Single-residue changes in a minibinder against a Pedobacter DUF3805 protein

The target is a DUF3805 domain-containing protein from Pedobacter, and the sequence used may represent one domain of it. The site spans a set of β-strands, their connecting loops and a neighboring helix, and mixes aromatic, polar and charged side chains. The binder, 87 residues long, meets it mainly with its first strand, a loop and its second helix.

Target sequence: MKLFRLNESFTVEIPESWNGEKDNGVVSLYNQKNGVGALQFSFYQTPNVISVSIVEELQDYLEDKYEEVNVKLVNNYAYFNVTDEDETYWRYWLFRKSNDVMFVSYNCEASKKGEEDVIVNGIIKSASQLNY

Starting binder sequence: NNSDDPNREEILFWISKKQADEYLKELKAMGGVEVLSVEDDEDPNDKNSLEAVISVPKEKAPDVFDKIVDFWTRQAEIVLDDLLKKR

Predicted complex (target, then binder):
């Protein structure tokens, strides 16, 4: 595991075999040689207190895209996963720290579902533990 | 800077430089959205990113957030497609 700084507010641990890339306002983590999906991080900031919970915020977004959305609170992040009509497996997370919001998504072909989940879970666990 | 209005939210976010004109146009079409600034991202490792600050009516902030996340999701699909092609 090695440290990868996503921005000034958030750092994660990634496997040595994974690469990180910042491009077009998005941070992407992936295994270039043997990977099947990509884990991506995006950010916004607001100076005012956000009145809705991270669960409500993620739920509201996903309900525009999917019919049966039930976002869960897992420790300090909101989470949901779904396989869409285009046979893409999606995992979604939402983190909030002070005025910083971090939106995280993972996607891969549905036929590859679960192949990177243990690694991705480890990266997300590090995001939850290192930055709070 | 008009961040004192209790009925408005300021949102700072980062978007693709190449798609910025399209994305900001979509945000302005939502009504009540004001673009306060657009500047190059200060991160030397992302030369294709713009830093945007917008002001939105508080009641529209959830819909604006959903739109911004949609911009990022569009980008995420492109990245995965590119990764698969590199092999």
């Amino acid at each position: 595991m090695k440290l990868f700084r996503l921005n000034e507010s958030f750092t994660v641990e990634i496997p040595e075999s994974w690469n990180g890339e910042k491009d077009n306002g998005v941070v992407s983590l992936y295994n270039q040689k043997n990977g099947v999906g990509a884990l991506q991080f995006s950010f916004y900031q607001t100076p005012n207190v956000i009145s809705v919970s991270i669960v409500e915020e993620l739920q509201d977004y996903l309900e525009d895209k999917y019919e049966e959305v039930n976002v869960k609170l897992v420790n300090n992040y909101a989470y949901f996963n779904v396989t869409d009509e285009d046979e893409t497996y999606w995992r979604y997370w939402l983190f909030r720290k002070s005025n910083d919001v971090m939106f995280v998504s993972y996607n891969c072909e549905a036929s590859k579902k679960g192949e990177e989940d243990v690694i991705v879970n480890g990266i997300i666990k590090s995001a939850s533990q290192l930055n709070y | 800077n008009n961040s004192d209005d209790p009925n408005r939210e300021e949102i700072l976010f980062w978007i693709s430089k190449k798609q910025a004109d399209e994305y900001l146009k979509e945000l302005k079409a939502m009504g009540g959205v004001e673009v306060l600034s657009v500047e190059d991202d200060e991160d030397p490792n992302d030369k294709n990113s713009l830093e945007a600050v917008i002001s939105v009516p508080k009641e529209k902030a959830p819909d604006v957030f959903d739109k911004i996340v949609d911009f990022w999701t569009r980008q995420a699909e492109i990245v995965l497609d590119d990764l698969l092609k590199k092999r």

All structures and binding outcomes here are computational predictions, not laboratory measurements. Each round makes one change to the running best, initially the starting binder, and is judged against it.

Round 1. D66F replaces an aspartate in the binder's second helix that rests against target Tyr61, close to the like charge of target Asp64. Affinity is expected to stay about the same, and the change is not kept. The phenylalanine lies against target Asp60 and Tyr61, so removing the charge and adding a ring seems to bring no net benefit.

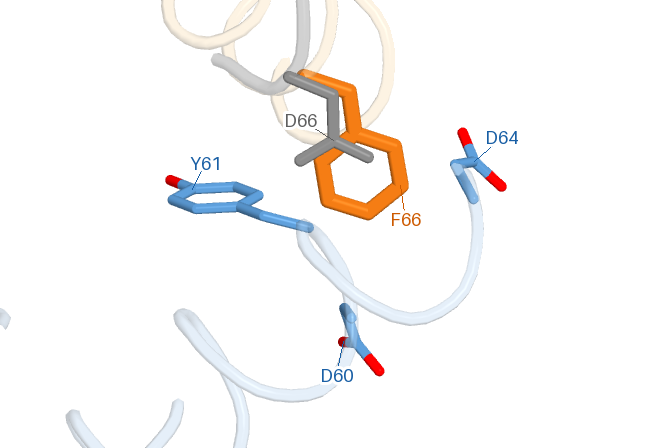
D66F near target Asp60, Tyr61 and Asp64, with the old side chain in gray, the new one in orange and target residues in blue. Here and below, any dashes link polar atoms that lie close in one sampled model; the text follows the consensus of the predictions, so the two can differ.

Round 2. In the binder's first strand, F13I removes a ring that contacts target Tyr44. This is expected neither to help nor to hurt, and Phe13 stays. Isoleucine only grazes target Phe43 and Tyr44, but binder Trp14 now reaches Tyr44, which may compensate.

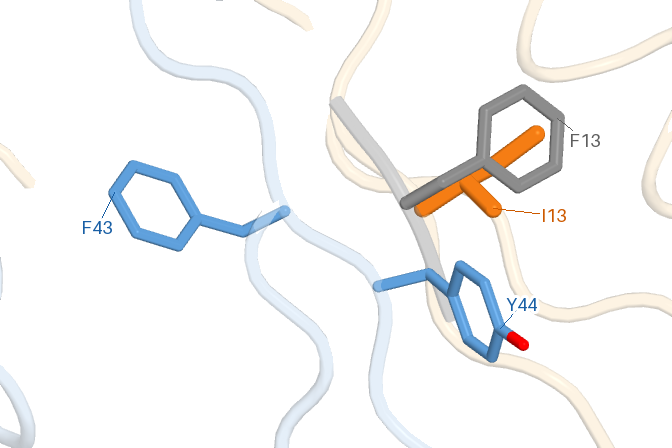
F13I with target Phe43 and Tyr44.

Round 3. E9L alters a first-strand glutamate that hydrogen-bonds to target Thr46 and Asn48 and leans on the latter. The change is expected to enhance affinity and joins the running best. Leucine gives up both hydrogen bonds but still touches target Asn48, to which the backbone of binder Glu10 gains a hydrogen bond. A nonpolar side chain may let the strand settle against this loop without the cost of partly burying a charge.

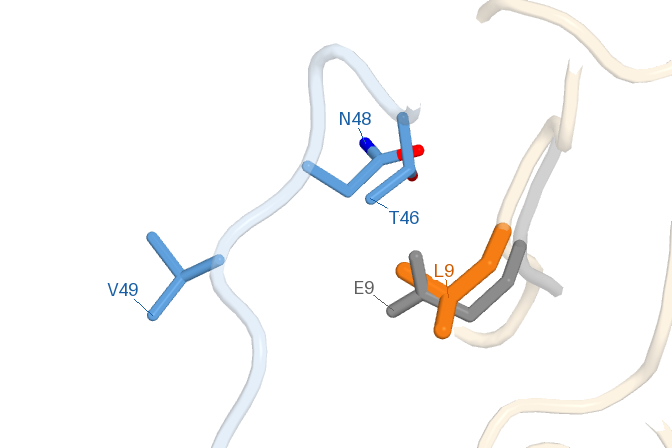
E9L with target Thr46, Asn48 and Val49.

Round 4. W72K exchanges a second-helix tryptophan that sits against target Ser42, Phe43, Tyr44 and Phe103. It is expected to reduce affinity, so Trp72 is retained. Lysine keeps only the Ser42 contact, and binder residues 9 to 11 also lose contacts. A thin, charged chain probably cannot cover this largely aromatic patch as the broad indole does.

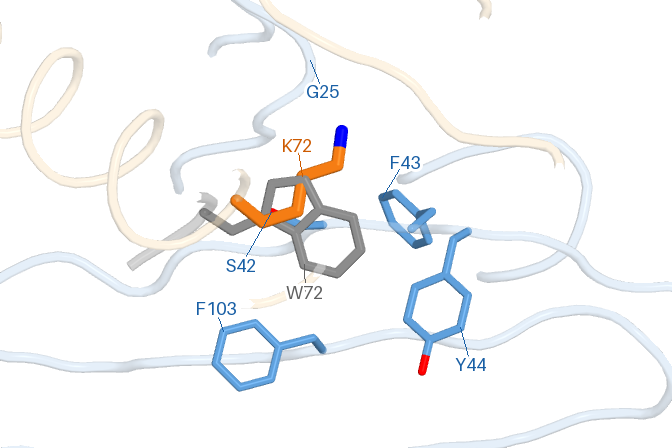
W72K with target Ser42, Phe43, Tyr44 and Phe103.

Round 5. Binder Ser16, in the first strand, touches target Asn24 and hydrogen-bonds to it through both backbone and side chain; S16Y makes it a tyrosine. The change is expected to hurt greatly and is discarded. Tyrosine still touches Asn24 but forms neither bond, and binder Trp14 loses its contact with target Gln45. The ring is probably too bulky for the close approach that serine allows.

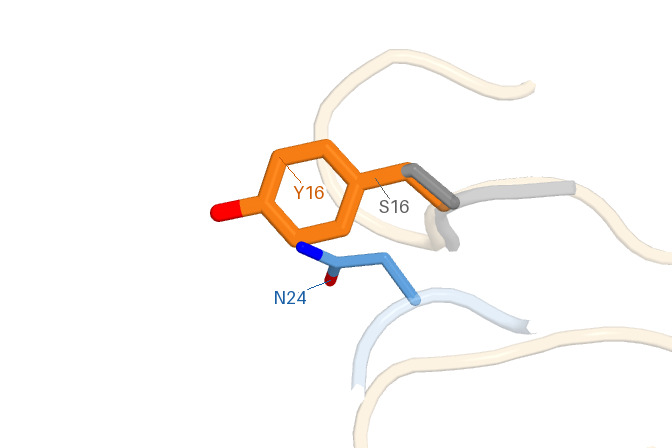
S16Y with target Asn24.

Round 6. Q75F places a ring in the second helix, where glutamine contacts target Asn24 and Val26. No real difference in affinity is expected, and the running best stands. Phenylalanine touches the same two residues, suggesting that this spot accepts polar and aromatic side chains alike.

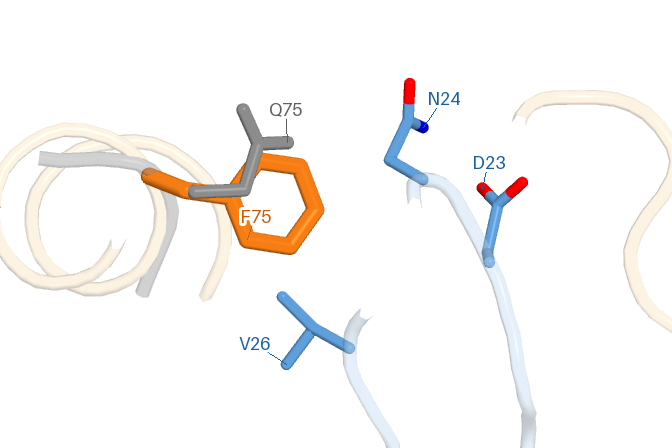
Q75F with target Asp23, Asn24 and Val26.

Round 7. D46E lengthens a binder loop aspartate that touches target Lys22 and Asp23, despite sharing the latter's charge, and hydrogen-bonds to the backbone of Asp23, Asn24 and Gly25. The expected effect on affinity is negligible, so Asp46 remains. Glutamate keeps only the Lys22 contact, and binder Asp43 loses its salt bridge to that lysine. New hydrogen bonds from binder Lys47 and Ser49 to the target backbone may make up the difference.

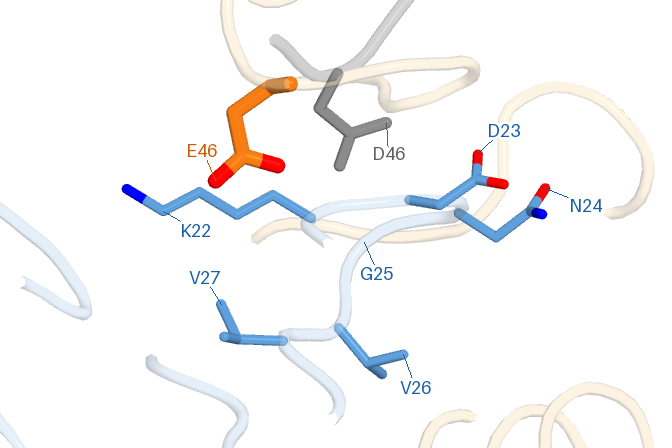
D46E with target Lys22, Asp23, Asn24 and Gly25.

Round 8. V79P falls in the second helix, at a valine in only light contact with target Ser28 and Gln40. Reduced affinity is expected, and the change is dropped. Proline makes no lasting contact with the target. Since valine touches so little, the likelier cause is distortion of the helix, as proline lacks the backbone amide hydrogen that helical bonding needs.

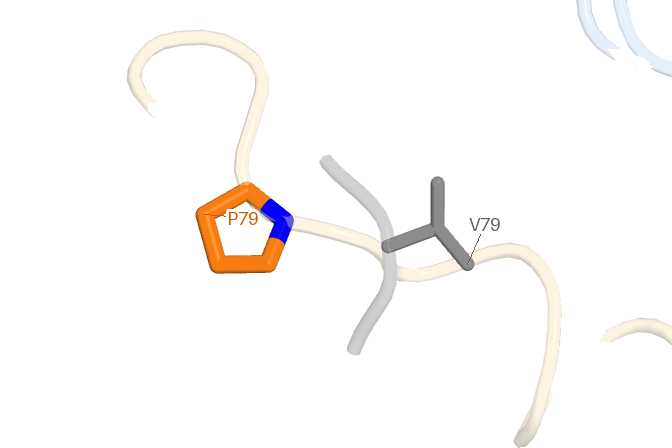
V79P, with the old binder superimposed on the new pose and no target residue near enough to draw.

Round 9. E10D shortens a first-strand residue whose backbone hydrogen-bonds to target Thr46 and Asn48. Affinity is expected to hold steady, and Glu10 stays. Aspartate makes the same bonds, as befits an interaction that does not use the side chain.

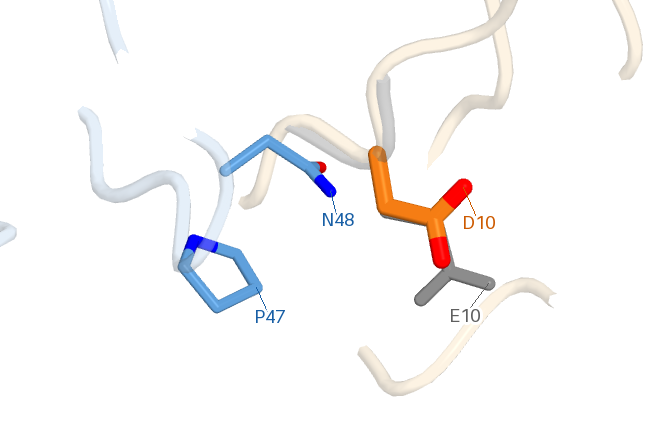
E10D with target Pro47 and Asn48.

Round 10. F65L replaces a second-helix phenylalanine lying against target Tyr44. It is expected to help, and the running best now carries Leu9 and Leu65. Leucine keeps the Tyr44 contact, while binder Asp46 and Asp66 each lose a hydrogen bond to the target backbone. The contacts do not explain the gain, though the smaller side chain may fit more easily beside the tyrosine.

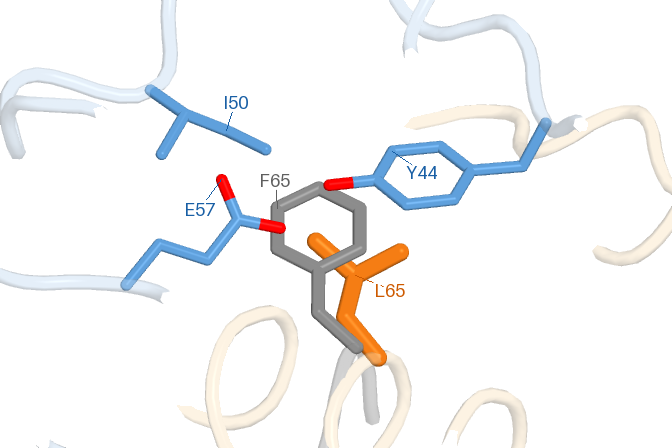
F65L with target Tyr44, Ile50 and Glu57.

Round 11. L9F returns to the first strand, where leucine now just brushes target Thr46 and Val49. The change is expected to leave affinity much as it is and is not adopted. Phenylalanine reaches target Pro47, Val49 and Ile50. Taken with round 3, this suggests that exchanging glutamate for a nonpolar residue matters more than that residue's size.

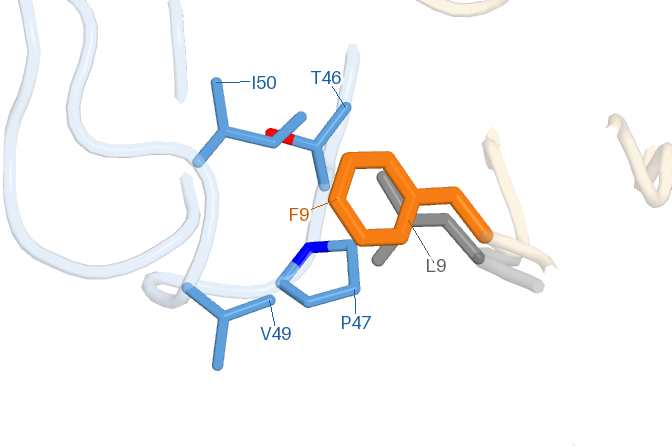
L9F with target Thr46, Pro47, Val49 and Ile50.

Round 12. L80V trims a second-helix leucine that contacts target Gly37 and Asn107. Neither gain nor loss of affinity is expected, so Leu80 remains. Valine keeps both contacts and adds target Ala38, while the backbone of binder Ala76 loses a hydrogen bond to target Gln40. Either aliphatic residue appears adequate.

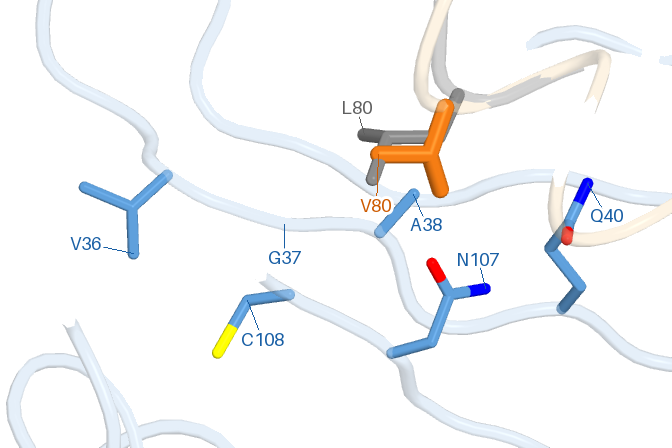
L80V with target Gly37, Ala38 and Asn107.

Round 13. F13Y adds a hydroxyl to the first-strand ring that rests on target Tyr44. Its expected effect is neutral, and the running best is unchanged. Tyrosine makes the same contact with no new hydrogen bond. As in round 2, the position seems tolerant of different large side chains.

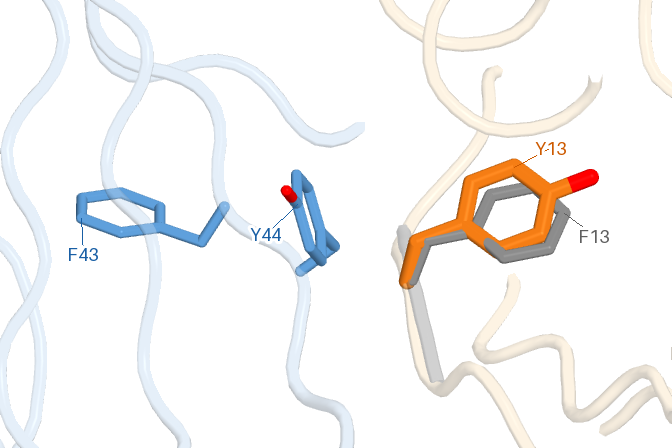
F13Y with target Phe43 and Tyr44.

Round 14. E77R reverses the charge of a second-helix glutamate that touches target Trp90 and lies near the like-charged target Asp84. Affinity is expected to be similar, and Glu77 stays. Arginine forms a salt bridge with target Glu109 but gives up the Trp90 contact, and the two effects may cancel.

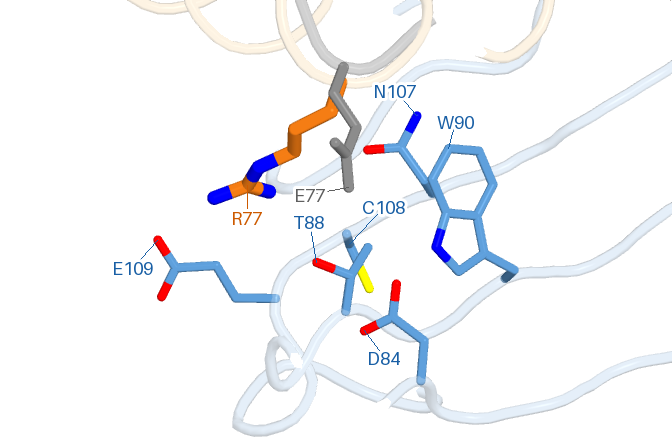
E77R with target Asp84, Trp90 and Glu109.

Round 15. L83G removes a side chain that contacts target Tyr30 from late in the second helix. This is expected to hurt, and Leu83 is retained. Glycine has no stable contact, and binder Val79 and Leu80 lose their contacts with target Gln40 and Gly37, respectively. Lost nonpolar packing and glycine's tendency to loosen helices could both contribute.

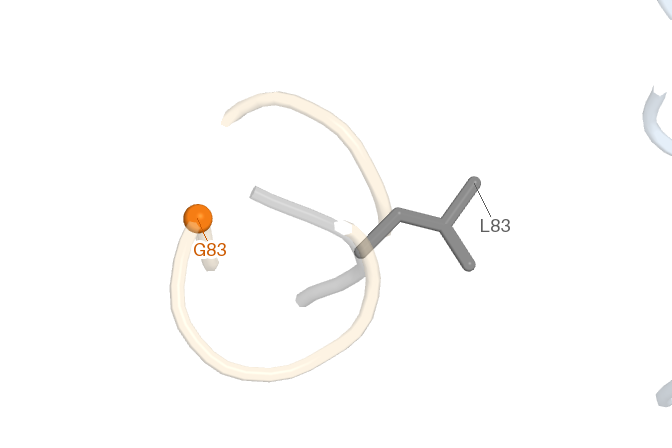
L83G, with the old binder overlaid on the new pose and no target residue within drawing range.

Round 16. L12I alters a first-strand leucine that lies against target Gln45 and pairs with it backbone to backbone. No appreciable shift in affinity is expected, and the change is set aside. Isoleucine preserves both interactions, consistent with its similar size and suitability for strands.

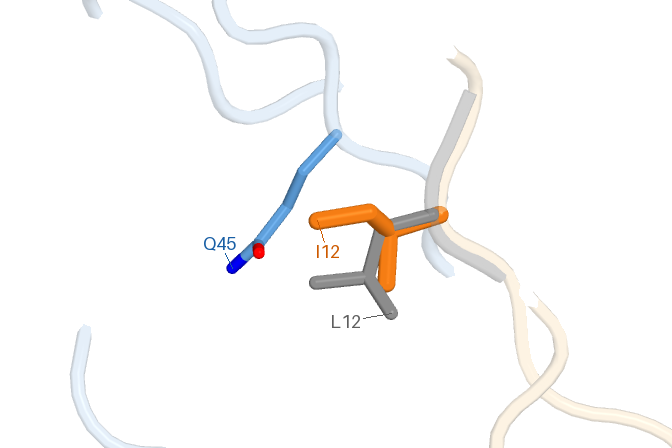
L12I with target Gln45.

Round 17. K58R substitutes a second-helix lysine that has no persistent contact with the target. It is expected to make little difference to affinity, so Lys58 stays. Arginine keeps the charge and likewise finds no regular partner.

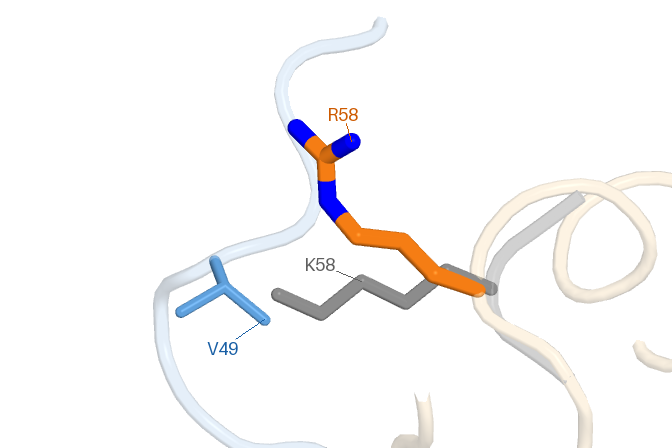
K58R with target Val49.

Round 18. V69K introduces a positive charge into the second helix, where valine contacts target Tyr61 and Phe103. The change is expected to enhance affinity greatly and enters the running best. Lysine keeps both contacts and reaches target Glu57, forming a salt bridge. Binder Ala76 and Leu80 also gain contacts with target Gln40 and Cys108, respectively. Lysine probably suits this spot because its hydrocarbon stem can lie along the rings while its charged tip meets the acid.

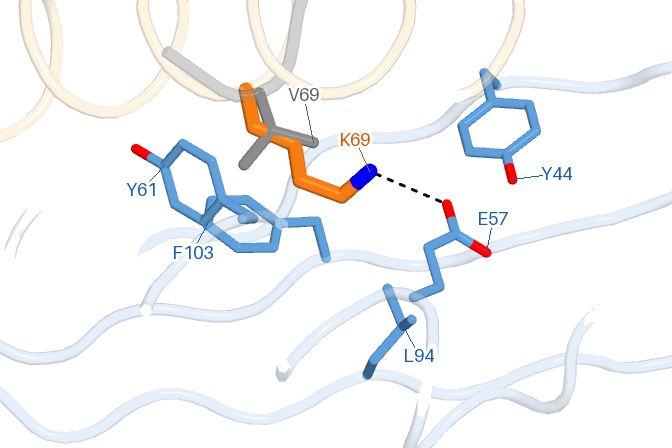
V69K with target Glu57, Tyr61 and Phe103.

The best design overall combines E9L, F65L and V69K. Its interface is predicted with confidence, and its expected affinity is far higher than that of the starting binder.

Final binder sequence: NNSDDPNRLEILFWISKKQADEYLKELKAMGGVEVLSVEDDEDPNDKNSLEAVISVPKEKAPDVLDKIKDFWTRQAEIVLDDLLKKR

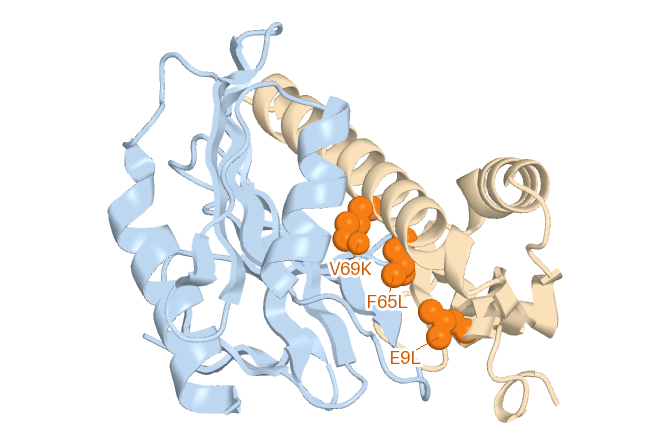
The whole final complex, with the target in pale blue, the binder in pale orange and the side chains that differ from the start as orange spheres.

The predictions favor a binder whose second helix covers the target's aromatic residues. Binder Trp72 spans target Phe43, Tyr44 and Phe103, leucine is preferred to phenylalanine at binder position 65 beside target Tyr44, and binder Leu83 supplies nonpolar contact with target Tyr30. At binder position 69 they favor lysine, which joins aromatic packing to a salt bridge with target Glu57. Charge complementarity alone is not always rewarded, as arginine at binder position 77 shows.

Along the first strand, the predictions favor a nonpolar residue at binder position 9 and a small hydrogen-bonding serine at position 16, against target Asn24. Between them, binder residues 10 and 12 hold target Gln45, Thr46 and Asn48 through backbone hydrogen bonds and accept conservative changes. Binder positions 13, 46, 58, 66, 75 and 80 also tolerate the alternatives tried. The changes to avoid, by these predictions, are above all a bulky ring at binder position 16, then lysine in place of Trp72, and proline at 79 or glycine at 83 in the contacting helix.